Mutating a nanobody against a type 1 fimbrial protein

The target was the type 1 fimbrial protein of Atlantibacter subterranea: MEINIRGNIMKKALMAVAVSAMFATGASLADTNTPATLSITGTVTDSTIPVACGVSLNTASVNLTGMVSSMKNQGQNVSGGTLVSMNVTGGAQCDQLVNNYGLAYKFVGTPDNADGTVLANTATGDTAAAGVGVGVFSVTGSAYSLGAHHNAKDTHGFSLALVKLNGQTATAGNVQSTLTVQLDRL

The starting nanobody, numbered sequentially along its chain, was: QVQLVESGGGLVQAGGSLRLSCAASGRIFNIFFSGWFRQAPGKEREFVAVVYVNSGGTDYAHSVKGRFTISRDNAKNTVYLQMNSLKPEDTAVYYCAVTILGSDGEQKWYWGQGTQVTVSS

Predicted structure:
């Protein structure tokens, strides 16, 4: 399951997330504008036992806001991010794989152009925010690395927050990004 | 509108137990997360525990894992926090929180007013 993460107002019919444009005093405004993007994680099957396990998310998109003056840097922990719940689907065969530590989530997306640990802002044009990305965190605020495995038995959600990119100057503007939650066999 | 009422706080000796309750009322459909946060004097509000309504899964802050148990009574729309083996560092105001996801996907947080937990050494 993929969710589309945007720092802009979302108006699309497919579970669009809308956030009003916000003004930041001398610092940041992350507007939200989200095209709803649904993705279906691929499954690996063999010819004798087709296993169609998937990922269910509670939303197809989220809106994030942040002020540059108070925004944390990539690599730091961030509490209070936007929560997303997830679970494995596909029935009893998939439940058994989860219970036996056979499945893991992986967070995938376009990495930032600084340390490469968070999602890049893919918004373009004069209104795009510079020097910011979207961090993926545990529900307790610990930073996750893109591409790392999180076993599905012990992981039920994550949080998202805007972060400043290391070594860059952050500016207010629009943020747009896409996160894919992949399900891998271990 | 969602209303949250916490109860069960109080004063307890170290090593003791308390059970917090949070009853949700009002327009409570579309709750996706129910959880507990806490704030000690001079510190930021921190996550304690969450239950995921759709899957029934739970997550805990590292500092409370193994000592605290979150549960939910779906029929009563009530979330509980069983706190065992309490330590003085667990002293804080405990807040119940829920999230509601609107039809446009906007996540909104609703908070209770808090209940004080004090653990004496």
């Amino acid at each position: 399951m993929e969710i589309n993460i945007r720092g802009n107002i979302m108006k699309k019919a497919l579970m669009a997330v809308a956030v009003s444009a916000m003004f930041a005093t001398g610092a940041s405004l992350a507007d939200t504008n989200t095209p709803a993007t649904l993705s279906i994680t691929g499954t690996v099957t063999d010819s004798t036992i087709p296993v169609a396990c998937g990922v269910s998310l509670n939303t197809a998109s989220v809106n994030l806001t942040g002020m540059v003056s108070s925004m944390k840097n990539q690599g730091q922990n961030v509490s209070g991010g936007t929560l997303v719940s997830m679970n494995v689907t596909g029935g009893a065969q998939c439940d058994q794989l989860v219970n036996n530590y056979g499945l893991a989530y992986k967070f995938v997306g376009t990495p930032d152009n600084a340390d490469g640990t968070v999602l890049a802002n893919t918004a373009t044009g004069d209104t795009a925010a510079a020097g910011v990305g979207v961090g993926v965190f545990s529900v307790t605020g610990s930073a996750y690395s893109l591409g790392a495995h999180h076993n599905a038995k012990d992981t039920h959600g994550f949080s998202l927050a805007l972060v400043k990119l290391n070594g860059q100057t952050a500016t207010a503007g629009n943020v747009q990004s896409t996160l894919t939650v992949q399900l891998d066999r271990l | 509108q969602v209303q949250l009422v916490e109860s069960g706080g109080g004063l307890v000796q170290a090593g003791g137990s308390l059970r917090l309750s949070c009853a949700a009322s009002g327009r409570i459909f579309n709750i996706f997360f129910s959880g507990w946060f806490r704030q000690a004097p001079g510190k930021e509000r921190e996550f304690v525990a969450v239950v995921y309504v759709n899957s029934g899964g739970t997550d805990y802050a590292h500092s409370v894992k193994g000592r605290f148990t979150i549960s939910r009574d779906n029929a009563k729309n009530t979330v509980y926090l069983q706190m065992n083996s309490l330590k003085p560092e667990d002293t804080a105001v405990y807040y119940c929180a829920v999230t509601i996801l609107g039809s446009d996907g906007e996540q909104k947080w609703y908070w209770g007013q808090g209940t004080q937990v004090t653990v004496s050494s």

All structures and binding outcomes here were computed predictions, and none was measured.

With S55Y made in the binder's CDR2, predicted binding to the target stayed put. A small hydroxyl side chain became a large aromatic one, but neither the starting design nor the variant could be placed reliably on the target, so there were no contacts to compare. The starting design remained the parent, the best design so far and the one on which the next mutation was made.

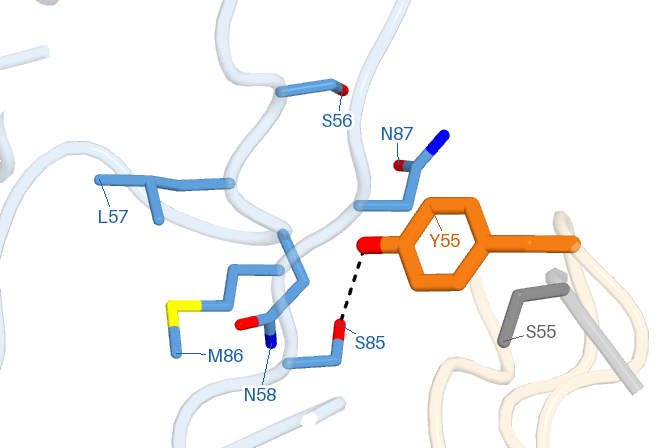
S55Y near target Asn58, Ser85 and Asn87, with the old side chain in gray, the new one in orange and target residues in blue. The close-ups each come from a single predicted structure, whose polar contacts are dashed; some don't hold up in repeat predictions, and the text doesn't count them.

The D59I variant, also in CDR2, was predicted to bind more weakly than the parent. Isoleucine removed a negative charge and the ability to accept side-chain hydrogen bonds. With both complexes uncertain, the loss could not be traced to a contact, and the mutation was dropped.

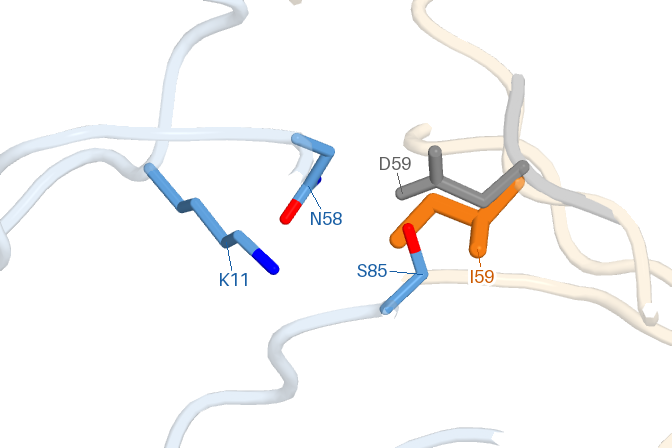
D59I with target Lys11, Asn58 and Ser85, the old binder laid onto the new pose.

In models of the complex, the variant with F33N in CDR1 and D59G bound less favorably than the parent. It gave up an aromatic ring and a carboxylate together. The models again offered no dependable placement, so the cost could not be divided between the mutations, and neither was kept.

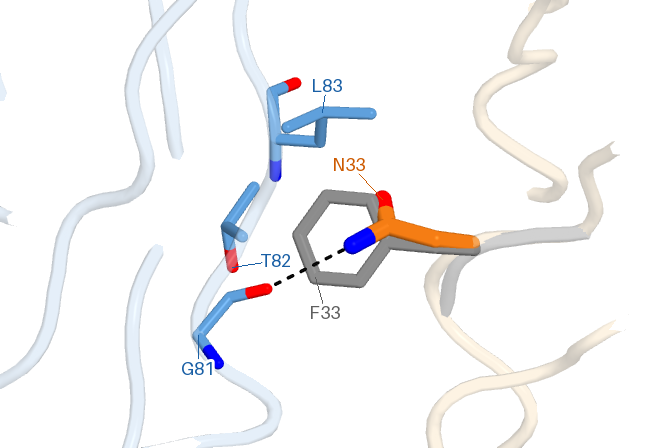
F33N with target Gly81, Thr82 and Leu83, the old binder laid onto the new pose.

When D59N was combined with D104L in CDR3, predicted binding went down. Both mutations removed a negative charge, the first while preserving the side chain's shape. No trustworthy contacts explained the result, and the parent stayed, although every variant so far that replaced the binder's Asp59 had fared worse.

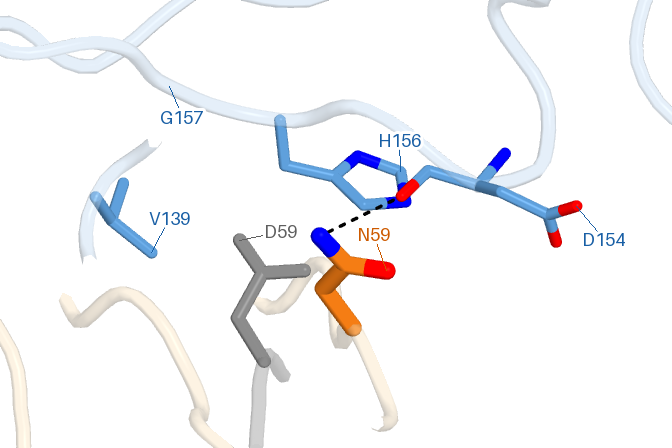
D59N with target Val139, Asp154, His156 and Gly157.

Set against the parent, the variant with F33I in CDR1 and N54S in CDR2 was expected to be the weaker binder. Position 33 stayed hydrophobic and position 54 stayed polar, though both shrank. The binding mode was still unresolved, leaving the cause open, and the pair was discarded.

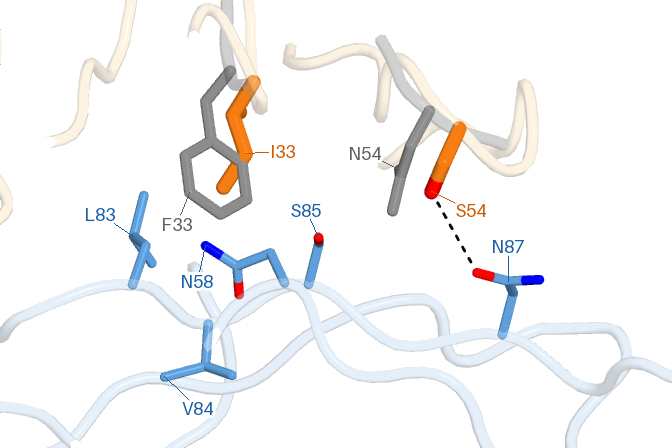
F33I and N54S with target Asn58, Leu83, Val84, Ser85 and Asn87.

In the modelled complex, the Y52W variant bound far more favorably than the parent. This CDR2 mutation produced the first well-defined placement, with the binder's Trp52 resting against target Leu83, Ser85, Val139, His156 and Gly157. An indole offers a broader, more hydrophobic face than a tyrosine ring, and it probably anchored the nanobody by covering this mix of aliphatic and small residues. The variant became the parent.

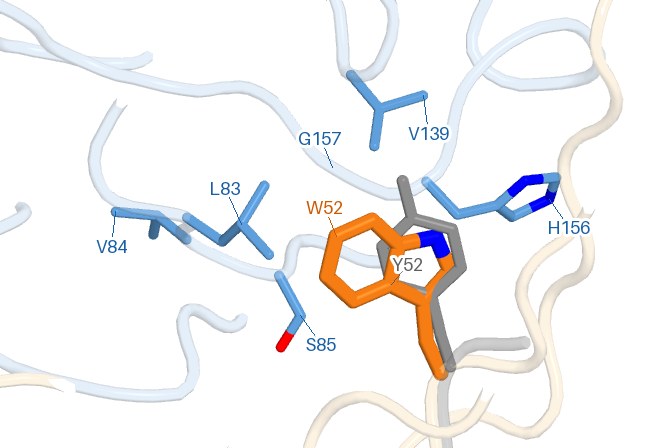
Y52W with target Leu83, Val84, Ser85, Val139, His156 and Gly157.

With F33Q and N54S made together, predicted binding fell. The binder's Gln33 lay against target Leu83 as Phe33 had, while position 54 traded a faint contact with target Asn58 for one with Ser85. The binder's Asp59 even gained a hydrogen bond to the backbone of target Gly157. A polar amide may be a poorer partner for leucine than a phenyl ring, but N54S had also appeared in an earlier weaker variant and could have been responsible. Neither was retained.

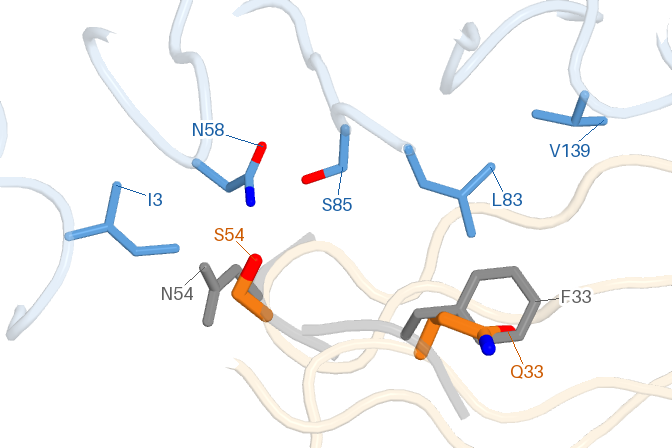
F33Q and N54S with target Ile3, Asn58, Leu83, Ser85 and Val139.

The E106R variant, in CDR3, was predicted to bind more tightly than the parent. The charge was reversed, yet glutamate and arginine alike only grazed target Asn63, so the contacts did not explain the gain. One possibility was that an acidic side chain was unfavorable here. E106R was carried forward.

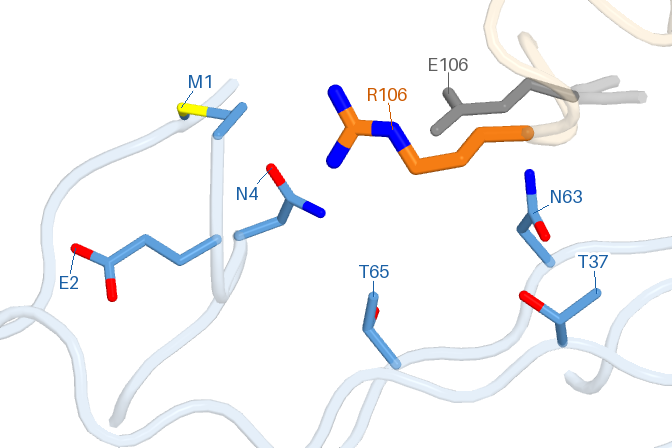
E106R with target Met1, Glu2, Asn4, Thr37, Asn63 and Thr65.

Modelled with the target, the variant carrying N54T and the CDR3 mutation W109Q bound far less favorably than the parent. Position 54 had no persistent contact before or after. The binder's Trp109 had leaned on target Leu83, whereas Gln109 formed a hydrogen bond with target Asn58, and the nanobody sat differently. Losing the aromatic cover over Leu83 was the likelier cause, though it was not tested alone. The parent was unchanged.

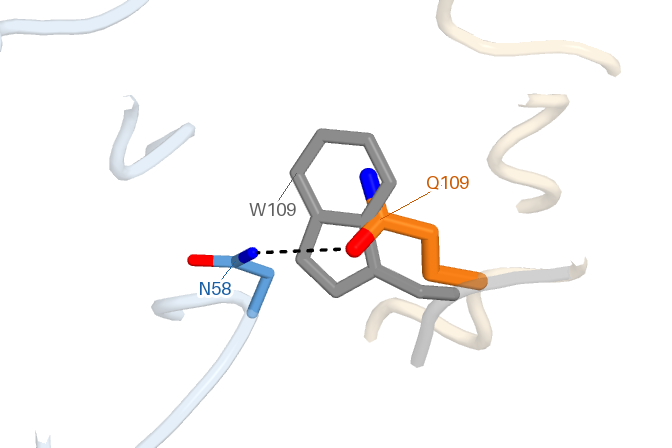
W109Q with target Asn58, the old binder laid onto the new pose.

When G57A and D59L were introduced into CDR2, predicted binding dropped sharply. In the parent, Gly57 had brushed target His156, while Asp59 had packed against target Thr155 and His156 and hydrogen-bonded to both the backbone and the side chain of that histidine. The variant had no reliable placement. Leucine cannot make those bonds, and alanine may have strained a loop that relied on glycine, so either could have contributed. Both were rejected.

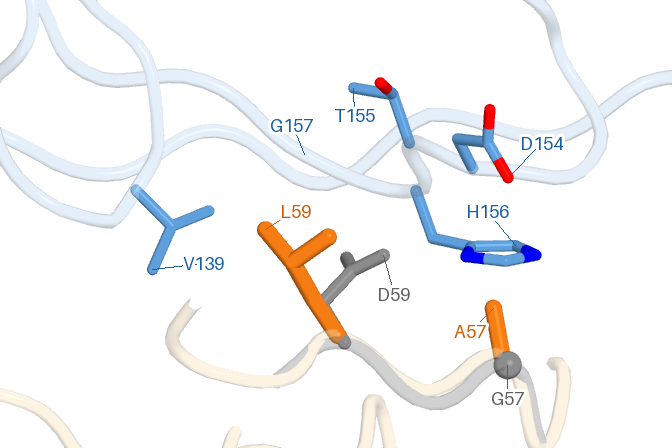
D59L and G57A with target Val139, Asp154, Thr155, His156 and Gly157, the variant laid onto the earlier design's pose.

Compared with the parent, the variant with W52V and D104N was expected to bind much more weakly. Of the target residues that Trp52 had covered, the binder's Val52 reached only His156. The backbone hydrogen bond from binder position 104 to target Asn63 faded to a light touch, and Asp59 lost its hold on target Thr155 and His156. New packing of the binder's Phe33 on target Val84 and Ser85 did not compensate. Valine was plausibly too small for the patch, in keeping with the Y52W result, although D104N may have added to the loss. The parent was kept.

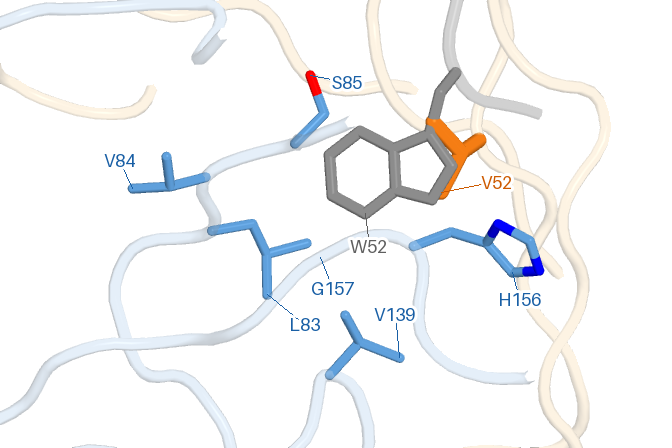
W52V with target Leu83, Val84, Ser85, Val139, His156 and Gly157.

In the computed complex, the variant with R106G and Q107N in CDR3 bound more favorably than the parent. The binder's Gly106 still grazed target Asn63 and now also Thr82. Asn107, like the longer glutamine, packed against target Thr82 and Leu83 and hydrogen-bonded to the Leu83 backbone.

The larger differences lay elsewhere. The binder's Phe33 and Asp59 gained packing on target Val139, and Leu101 on target Asn58. Meanwhile the binder's Trp52 left target Leu83, Ser55 left target Asn87, and Thr58 lost a backbone hydrogen bond to target His156. A flexible glycine and a shorter amide may have let the nanobody settle differently, but the credit could not be split. This variant became the parent, so a positive charge at position 106 was evidently dispensable.

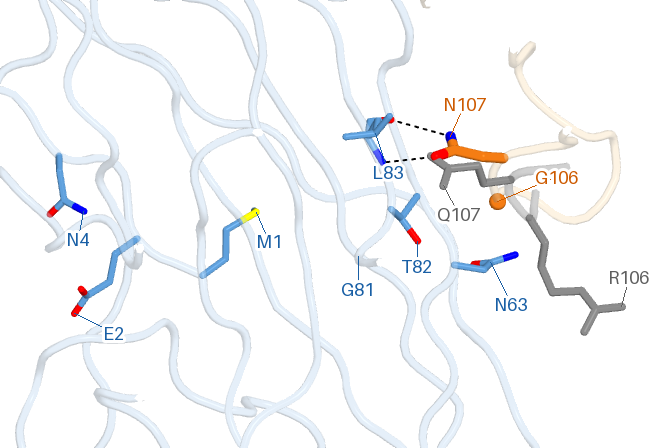
Q107N and R106G with target Met1, Glu2, Asn4, Asn63, Gly81, Thr82 and Leu83.

With F32I and F33I made in CDR1, predicted binding stayed about level. Both isoleucines kept the packing on target Leu83, although binder position 32 lost target Asn58 and position 33 lost target Val139. The binder's Trp52 regained Leu83, while Leu101 drew away from Asn58. Hydrophobic bulk seemed sufficient here without aromatic rings. As there was no clear gain, the phenylalanines stayed.

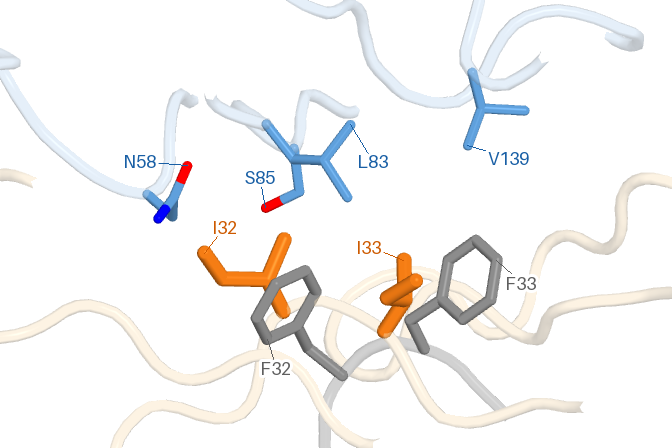
F32I and F33I with target Asn58, Leu83, Ser85 and Val139.

The N107T variant was predicted to bind far more weakly than the parent. The binder's Thr107 preserved the hydrogen bond to the backbone of target Leu83 but lost the packing on Thr82 and Leu83. Threonine is short and branches close to the main chain, so it probably could not lie along the target strand as asparagine and glutamine had. The hydrogen bond alone appeared insufficient, and Asn107 was retained.

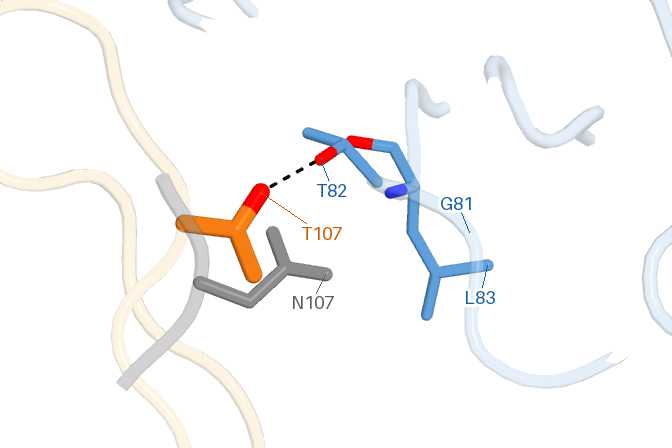
N107T with target Gly81, Thr82 and Leu83.

In models with the target, the variant combining G105L and N107T bound far less favorably than the parent. The binder's Gly105 had made a backbone-to-backbone hydrogen bond with target Asn63, and Asn107 had held Thr82 and Leu83, but the variant could not be positioned with any certainty. Leucine may have crowded that close backbone approach. Since N107T alone had already caused a large predicted loss, the cost of G105L remained unknown. Neither was adopted.

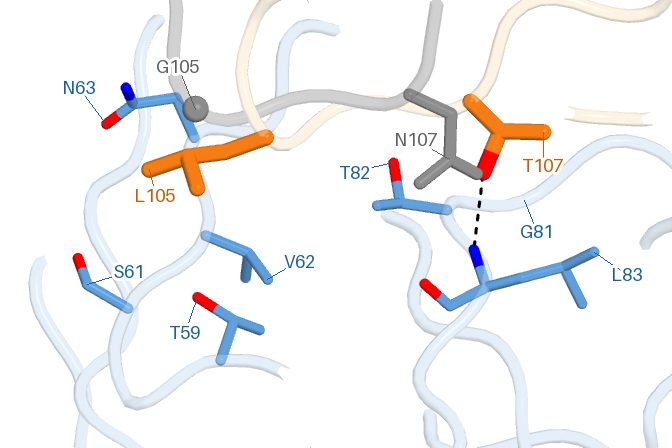
N107T and G105L with target Thr59, Ser61, Val62, Asn63, Gly81, Thr82 and Leu83.

When T99N was made in CDR3, predicted binding went down steeply. The binder's Thr99 had only skimmed target Leu83, yet the variant lost its defined placement. So slight a contact did not explain the result, and the threonine may instead have supported the shape of the loop. The parent stood.

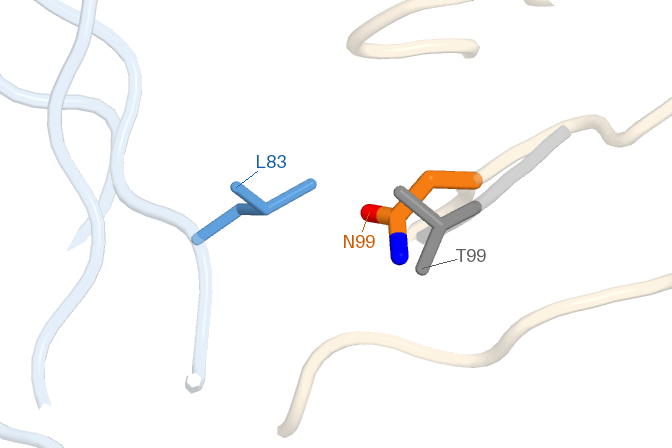
T99N with target Leu83, the variant laid onto the earlier design's pose.

The best design overall carried Y52W, Q107N and a glycine at position 106, reached through E106R and then R106G. It was predicted to bind far better than the starting nanobody, with a confidently modelled interface. Its sequence was: QVQLVESGGGLVQAGGSLRLSCAASGRIFNIFFSGWFRQAPGKEREFVAVVWVNSGGTDYAHSVKGRFTISRDNAKNTVYLQMNSLKPEDTAVYYCAVTILGSDGGNKWYWGQGTQVTVSS

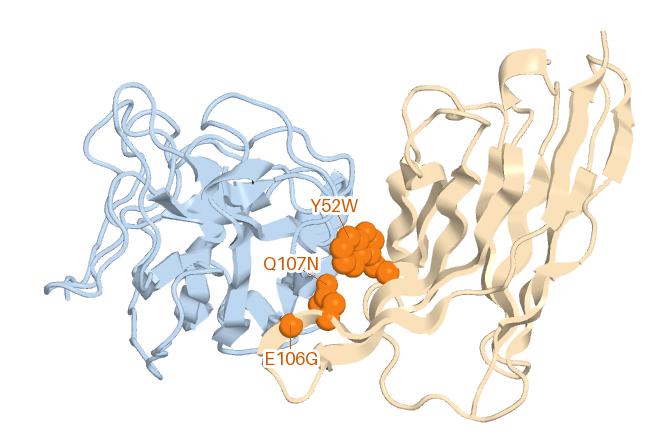
The whole final complex, with the target in pale blue, the binder in pale orange and the side chains that differ from the start as orange spheres.

For this target, the predictions favored hydrophobic cover over Leu83 and Val139. A tryptophan at binder position 52, spanning target Ser85, Val139, His156 and Gly157, gave the clearest single gain. The binder's Phe32, Phe33 and Trp109 gathered around target Leu83, with isoleucine tolerated at the first two. Framework Phe47 added packing on target Val139 and Thr140, and the binder's Leu101 on target Asn58 and Thr59.

The predictions also favored a CDR3 that met the target's strands closely, with backbone hydrogen bonds from binder Asp104 and Gly105 to target Asn63, and an amide at position 107 that both packed on target Thr82 and Leu83 and bonded to the Leu83 backbone. Position 106 did well as glycine alongside Asn107, and arginine there outperformed glutamate. The models argued against threonine at 107, asparagine at 99 and replacing Asp59, which fared worse in every variant that tried it. Less certainly, because these mutations came in pairs, they disfavored a small side chain at 52 and polar replacements at 33 or 109.